The binder covered a helical surface of the bacterial small ribosomal subunit protein uS3, running from an aromatic patch through a hydrophobic middle to a cluster of charged residues.

Target sequence: MGKKVNPIAFRTGYIFPTKSVWFANFHSYAKFVLEDNKIRRFLENKLKLAGITSIEIKRSINSVDIYMNVSRPGVVIGRGGSSLEILKKDLEKLLRIDPKAKNAVKINLHPLEIKSPDTNASIIADRLIGQLEHRYPFRRAANQAIEKVMAAGAKGVKLVFAGRIDGAEIARTEKFKQGRIPTQTLRANIDYIEKKALTRSGYVGIKVWIYTGDIIS

Starting minibinder, 66 residues: SMRRFLYMMVRRMMAMKVSYKQRIEFLEILIELGELNLDRDPTAKYVIRDMRALLRHAQRMYAANQ

Structure prediction before any mutation:
């Protein structure tokens, strides 16, 4: 019975309640990261034909609002909204939401039309991927993409291809640029994407920068 | 990377010294996330292996306290 005050027990009252609250928030964060990952993978696969380019997920207490930037919103919505309703039901099943439950989380879908598809980096990258996978001449594809982007009103475009381009034995990097890409300017509106094309000779990396002007706040 | 994210999440969980029940729930989430993303980051398999070992340990300890 000669042991004195346990230093750990003395600190327990302050540390344990704080750590329990912190872990509850941390656990919820991990759950939301998993759910967001499931949503993004499902929608990217399901909505390929709509030309989906980006997804933004906003959560509130009782709702999940999903904003989908697509080239063809009519494909997402369907006749009379039928495809959108099917999509909502599929997402409810994916996230194991019972829509009839009293406190059920509500899923709201917001298809948004891309106004300038020829200055959208994701659309340009997807087009280049398709051309490379069908063995279209890569220099012709790159130059045509630059021409189309610049004709659509962009102030600059840069393309970088990395890998075994046109089946070359040695991997290399090829760069194509027209106009300005002021990457050091915080106000510059630069649309950037990085994707891969799976060719017969392996992957070819594609990076796209499109400068459309400065952001006016 | 998914591997780096999962590793950091597990380290944070271990530092918090939470109950074995809480560890089980958290590890199950992280393992599912890692497995969903193996196509984008195959090196996540090494963290998943470690997470499964931690999960088995937590399950044994939880069962022993029942």
């Amino acid at each position: 019975m000669g042991k004195k005050v346990n230093p750990i027990a003395f600190r327990t009252g302050y540390i344990f309640p704080t750590k329990s609250v912190w872990f509850a928030n941390f656990h919820s964060y991990a759950k939301f990261v998993l759910e967001d990952n499931k949503i993004r993978r499902f929608l990217e696969n399901k909505l390929k034909l709509a030309g989906i380019t980006s997804i933004e997920i906003k959560r509130s207490i009782n709702s999940v609002d999903i904003y989908m930037n697509v080239s063809r919103p009519g494909v997402v919505i369907g006749r009379g909204g039928s495809s959108l309703e099917i999509l909502k039901k599929d997402l409810e099943k994916l996230l194991r939401i019972d829509p009839k439950a009293k406190n059920a989380v509500k899923i709201n879908l917001h298809p948004l039309e891309i106004k300038s598809p020829d200055t959208n980096a994701s659309i340009i990258a997807d087009r280049l991927i398709g051309q490379l996978e069908h063995r279209y001449p890569f220099r012709r594809a790159a130059n045509q993409a630059i021409e189309k982007v610049m004709a659509a009103g962009a102030k600059g475009v840069k393309l970088v291809f990395a890998g075994r381009i046109d089946g070359a034995e040695i991997a290399r990097t090829e760069k194509f640029k027209q106009g300005r890409i002021p990457t050091q300017t915080l106000r510059a509106n630069i649309d950037y994407i990085e994707k891969k094309a799976l060719t017969r000779s392996g992957y070819v990396g594609i990076k796209v920068w499109i400068y459309t002007g400065d952001i006016i706040s | 990377s998914m591997r780096r994210f999962l590793y950091m999440m597990v380290r944070r969980m271990m530092a918090m010294k939470v109950s074995y029940k809480q560890r089980i729930e958290f590890l199950e989430i992280l393992i599912e996330l890692g497995e969903l993303n193996l196509d984008r980051d195959p090196t996540a398999k090494y963290v998943i292996r470690d997470m499964r070992a931690l999960l088995r340990h937590a399950q044994r300890m939880y069962a022993a306290n029942q």

Binder helix 1 lay against target W22, F23, F26, Y29, A30 and V33. The following loop touched target F23, and helix 2 ran from there to target K38, R41 and E44. All structures and outcomes were computed, and none came from an assay.

## Step 1: F5W, L33A

With F5W and L33A, interaction with the target was predicted to be disfavoured relative to the start. Binder F5 had rested on target Y29 and V33, and binder L33 on target V33, L34 and N37. The variant could not be placed reliably; crowding at one site or lost packing at the other may have been responsible.

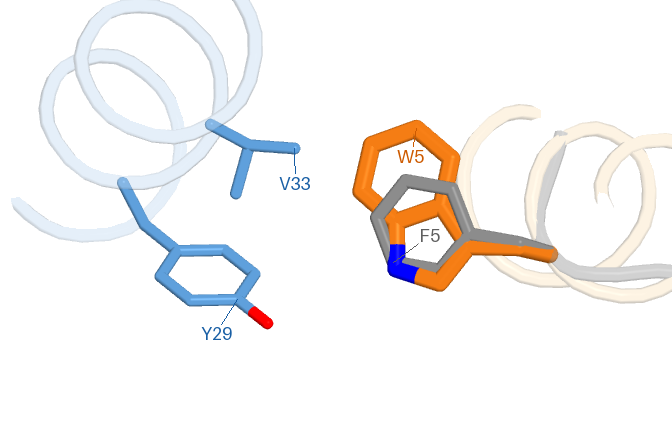
F5W overlaid on the earlier pose, with the old side chain gray, the new one orange and target Y29 and V33 blue. In every panel, a dashed line is a polar contact in that particular model; only those that persist from model to model count as bonds in the text.

## Step 2: Q22K, I29K, N37H

Q22K, I29K and N37H compromised predicted binding, leaving no dependable pose. Binder Q22 had touched target F23, binder I29 had sat among target H27, A30, K31 and L34, and the two chains' N37 residues had been hydrogen-bonded. Lysine plausibly suited the largely nonpolar site beside target K31 poorly.

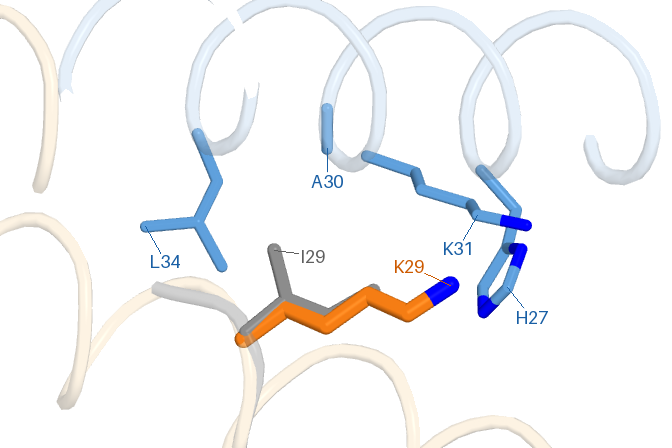
I29K on the earlier pose, with target H27, A30, K31 and L34.

## Step 3: V18P, L36Q, Y62E

After V18P, L36Q and Y62E, the complex was expected to form less readily. Binder V18 had touched target F23, while binder L36 had packed against target K38 and made a backbone hydrogen bond to R41. Binder Y62 had no lasting contact. The new pose was too uncertain to explain the result.

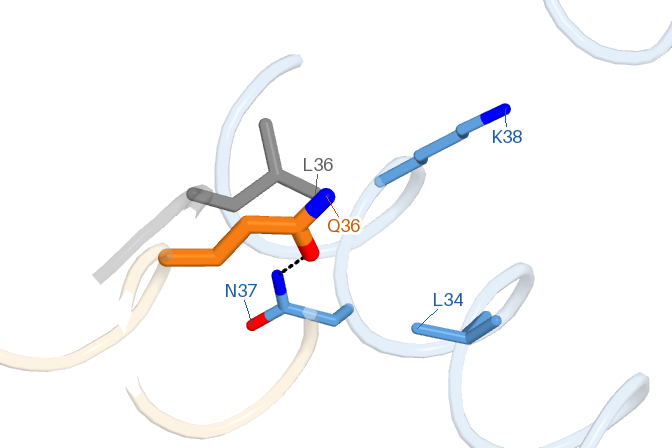
L36Q with target L34, N37 and K38.

## Step 4: V18M, Q22W, D39Y

Against the start, still the best design so far, V18M, Q22W and D39Y lost on predicted binding. No clear pose emerged. Two larger side chains may have crowded target F23, and tyrosine could not keep binder D39's salt bridge with target R41.

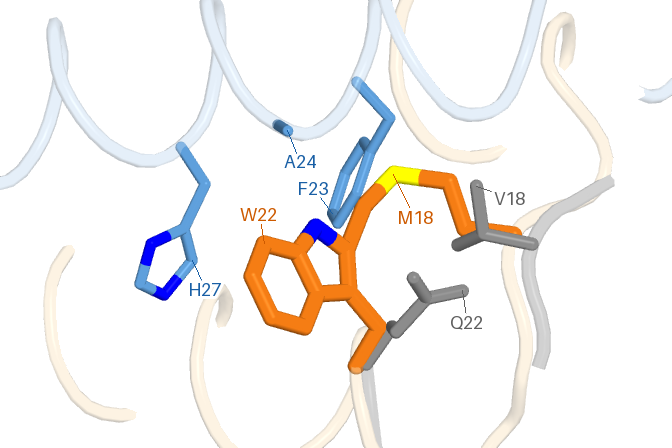
Q22W and V18M on the earlier pose, with target F23, A24 and H27.

## Step 5: V18P, F26V

With V18P and F26V, the modelled interface bound far better, and both were carried forward. Binder P18 still touched target F23, and binder V26 kept target F23, F26 and H27 while losing A30. Binder M13 replaced M16 against target F26, and binder L33 lost target V33. The compact valine may have let the aromatic patch settle closer, and proline may have stiffened the loop, but neither was tested alone.

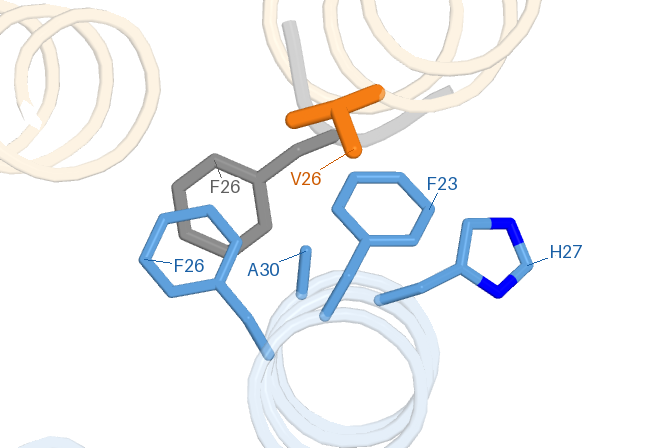
Binder F26V with target F23, F26, H27 and A30.

## Step 6: E32D, L33N

The E32D, L33N variant was predicted to bind far worse than the step 5 design. The shorter binder D32 still touched target L34 but lost the salt bridge to K38. Binder N33 hydrogen-bonded to target N37, where leucine had packed. That bond and new contacts elsewhere apparently did not repay the lost charge pair and nonpolar surface.

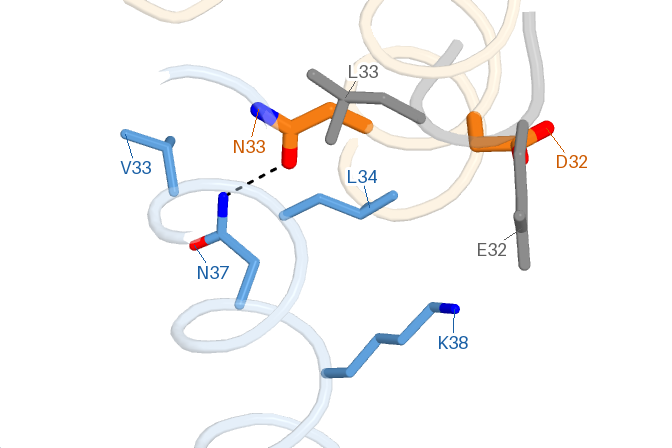
L33N and E32D with target V33, L34, N37 and K38.

## Step 7: K17N, E25S, D50Y

Under K17N, E25S and D50Y, the computed interaction was favoured, making this the best design so far. Binder N17, in the loop, newly grazed target K19. Binder S25 brushed target F23 and H27 as glutamate had, and position 50 in helix 3 stayed out of steady contact. These faint contacts did not explain the gain.

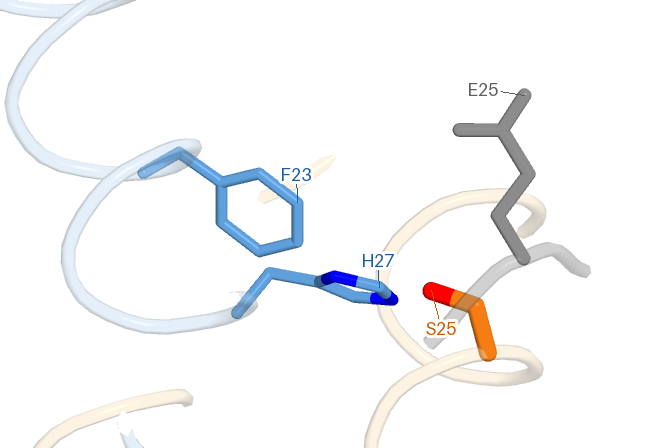
E25S with target F23 and H27.

## Step 8: S25E, Y50D, A53R

S25E, Y50D and A53R left predicted binding about the same and were not kept. Binder residue 25 still skimmed target F23 and H27, and neither helix 3 position engaged the target. Undoing two step 7 mutations at no evident cost hinted that K17N mattered, although A53R clouded the comparison.

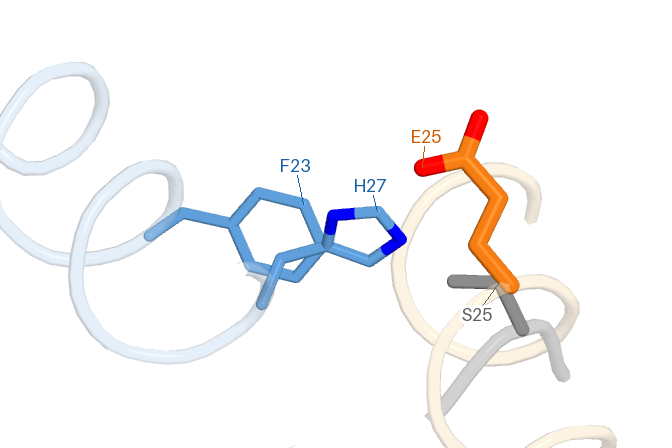
S25E with target F23 and H27.

## Step 9: M13R, M16F, V26L

With M13R, M16F and V26L, the complex was expected to form far less readily. Binder R13 only grazed the aromatic patch, where methionine had packed against target F26. Binder F16 kept target W22 but lost F23, F26 and a backbone hydrogen bond to K19. Binder L26 lost target H27, which bonded to binder S25 instead. Flexible methionines probably fitted these rings better than a charge or another ring.

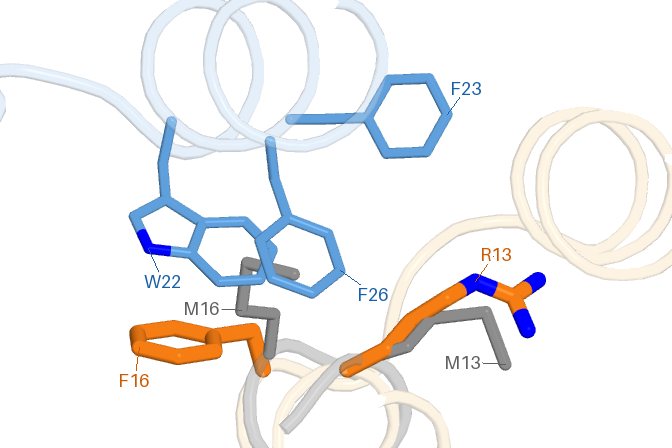
M16F and M13R with target W22, F23 and F26, the old binder overlaid on the new pose.

## Step 10: M13R, E32K, L33Y

Against the best design so far, M13R, E32K and L33Y lost heavily on predicted binding, with no reliable placement. Lysine reversed the charge that had paired with target K38, likely turning attraction into repulsion. Arginine by target F26 and a bulky tyrosine by target L34 and N37 could also have contributed.

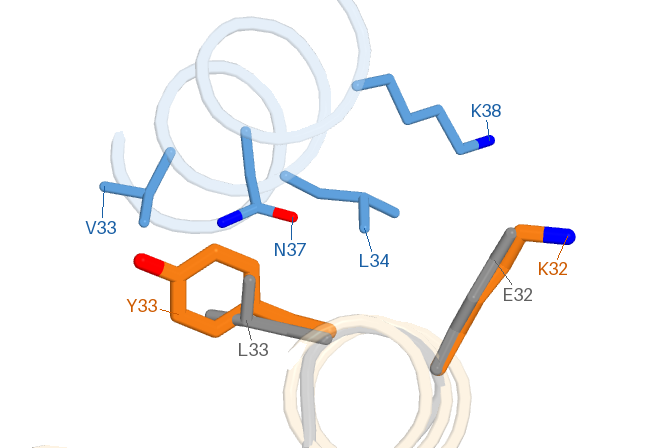
L33Y and E32K on the earlier pose, with target V33, L34, N37 and K38.

## Step 11: V26F, I29L, E32I

For V26F, I29L and E32I, the modelled interface bound far worse, and its geometry was uncertain. The mutations restored bulk against the aromatic patch, altered the branching beside target A30 and removed the partner of target K38. Any of these could have unseated helix 2.

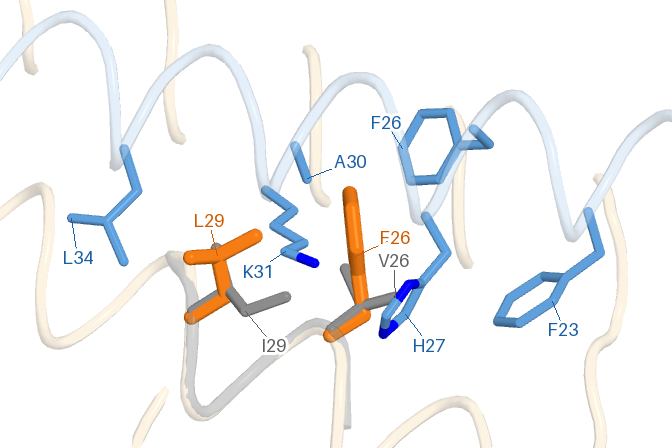
I29L and V26F on the earlier pose, with target F23, F26, H27, A30, K31 and L34.

## Step 12: E32W, R40Y

The E32W, R40Y variant was predicted to bind far worse and had no convincing pose. Binder E32 and R40 had formed salt bridges with target K38 and E44. Losing both presumably outweighed any relief of repulsion between binder R40 and target R41.

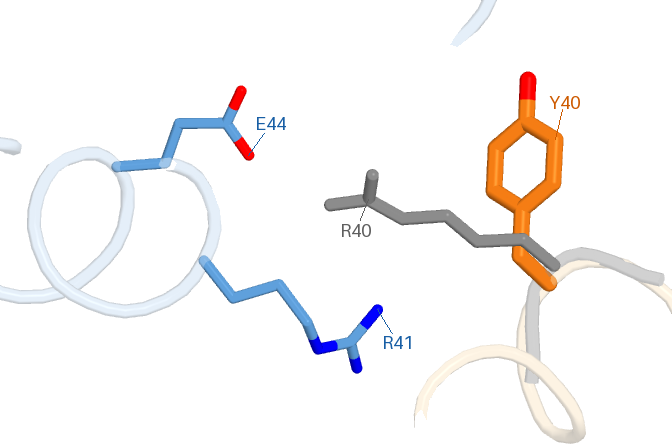
R40Y on the earlier pose, with target R41 and E44.

## Step 13: F5I, M9Y, L30F

Under F5I, M9Y and L30F, the computed interaction was disfavoured. Binder I5 lost target Y29 and V33. Binder Y9 packed and hydrogen-bonded with target Y29 but gave up F26 and A30, which binder F30 now covered. Binder R12 also left target F26, suggesting that helix 1 had loosened.

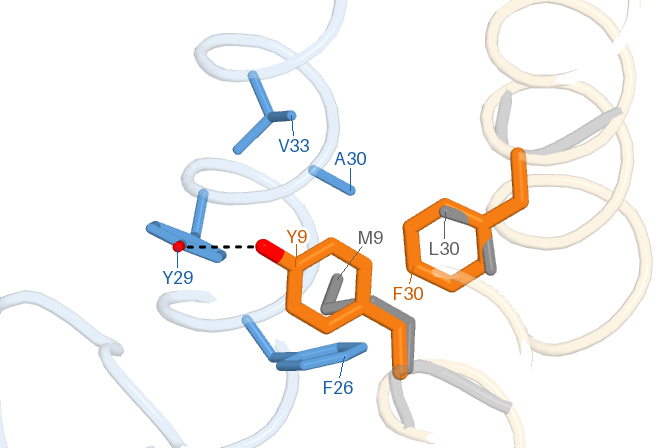
M9Y and L30F with target F26, Y29, A30 and V33, the old binder overlaid on the new pose.

## Step 14: F5V, M13F

F5V and M13F compromised predicted binding. Binder V5, like isoleucine, seemed too short to reach target Y29 and V33. Binder F13 spread over target W22, F23 and F26, perhaps displacing its neighbours: binder M9 and R12 lost target F26, and binder P18 lost target F23.

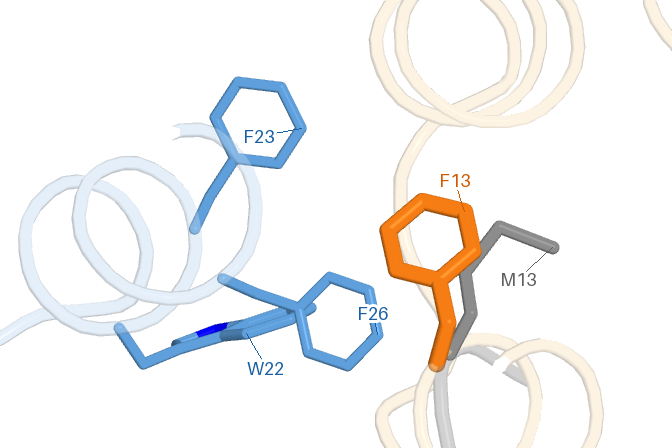
M13F with target W22, F23 and F26.

## Step 15: M16K, P18I, E32F

After M16K, P18I and E32F, the complex was expected to form far less readily, and its arrangement was unresolved. Binder M16 and P18 had covered the aromatic patch, while binder E32 had paired with target K38. Adding charge at the nonpolar end, freeing the loop and removing that pair were all plausible causes.

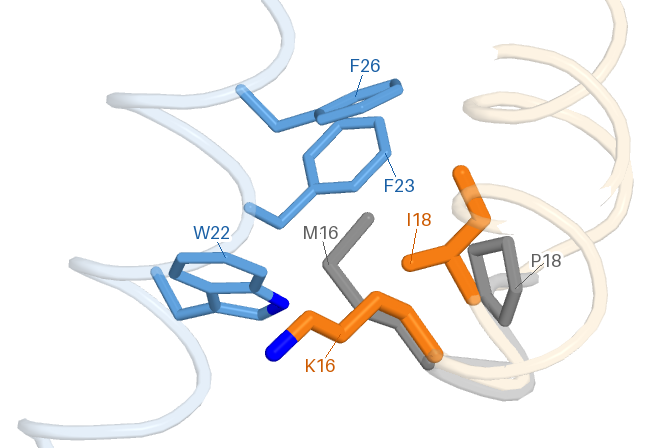
M16K and P18I on the earlier pose, with target W22, F23 and F26.

## Step 16: I29Y, N37H

Against the best design so far, I29Y and N37H lost on predicted binding. Binder Y29 retained target H27, A30, K31 and L34, and binder H37 still hydrogen-bonded to target N37. Binder S25 and L36 even gained contacts, so the loss went unexplained.

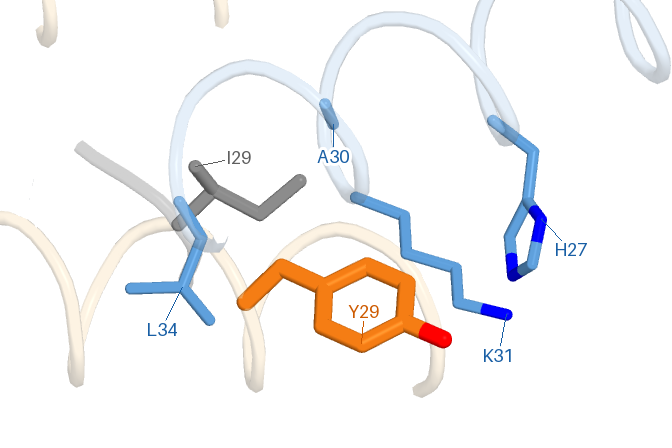
I29Y with target H27, A30, K31 and L34.

## Step 17: Y7R, S25E, Y50D

With Y7R, S25E and Y50D, the modelled interface bound about equally, and the best design so far stayed. Binder positions 7 and 50 made no lasting contact, and 25 remained marginal beside target F23 and H27. As in step 8, S25 and Y50 appeared dispensable.

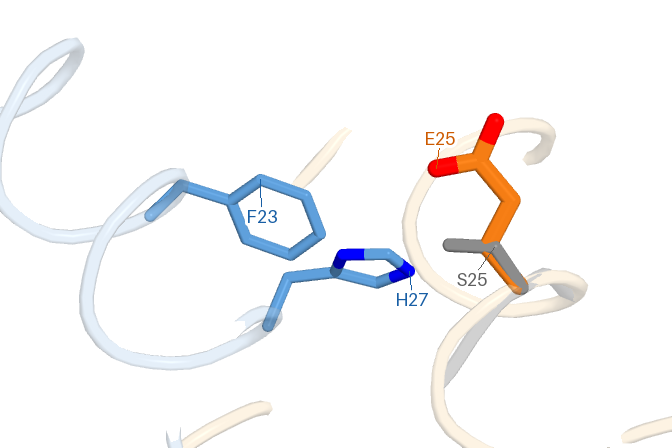
S25E with target F23 and H27, the old binder overlaid on the new pose.

## Step 18: R12K, V26L, I29Q

The R12K, V26L, I29Q variant was predicted to bind far worse. Binder Q29 hydrogen-bonded to the backbone of target K31 but lost H27 and A30. Binder K12 added target F10 and binder L26 kept valine's partners, while binder M13 lost target F26. New polar bonds, including binder S25 to target H27, seemed a poor exchange for hydrophobic packing.

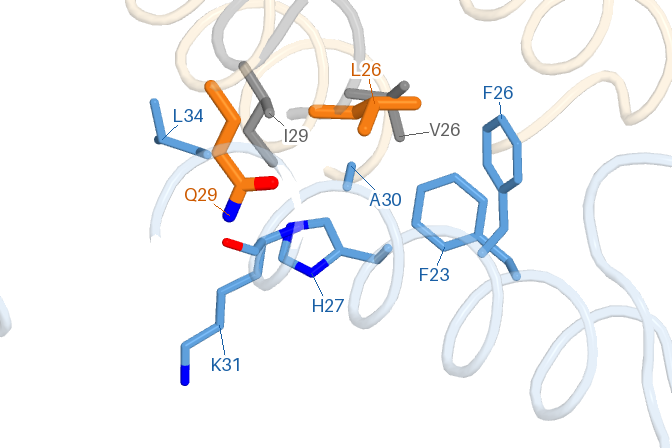
I29Q and V26L with target F23, F26, H27, A30, K31 and L34.

## What the predictions favoured

The step 7 design ranked best overall, with far better predicted binding than the start and a confidently modelled interface. It carried K17N, V18P, E25S, F26V and D50Y.

Final sequence: SMRRFLYMMVRRMMAMNPSYKQRISVLEILIELGELNLDRDPTAKYVIRYMRALLRHAQRMYAANQ

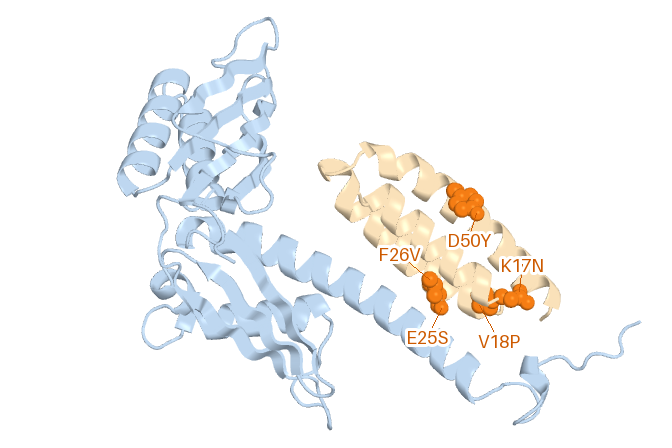
The final complex, target pale blue and binder pale orange, with side chains that differ from the start as orange spheres.

Because mutations came in groups, preferences at single positions remained inferences. Around target W22, F23 and F26, the predictions favoured flexible methionines at binder 9, 13 and 16, with compact P18 and V26. In the middle, they favoured binder F5 reaching target Y29 and V33, and aliphatic I29 and L33 around target L34.

At the charged end, they favoured binder E32, D39 and R40 opposite target K38, R41 and E44. Every variant that replaced binder E32 was predicted to bind far worse, whereas binder 7, 25, 50 and 53 appeared tolerant. The changes to avoid were broken salt bridges, polar or charged residues at the hydrophobic positions, a smaller side chain at binder 5, and added bulk against the aromatic patch.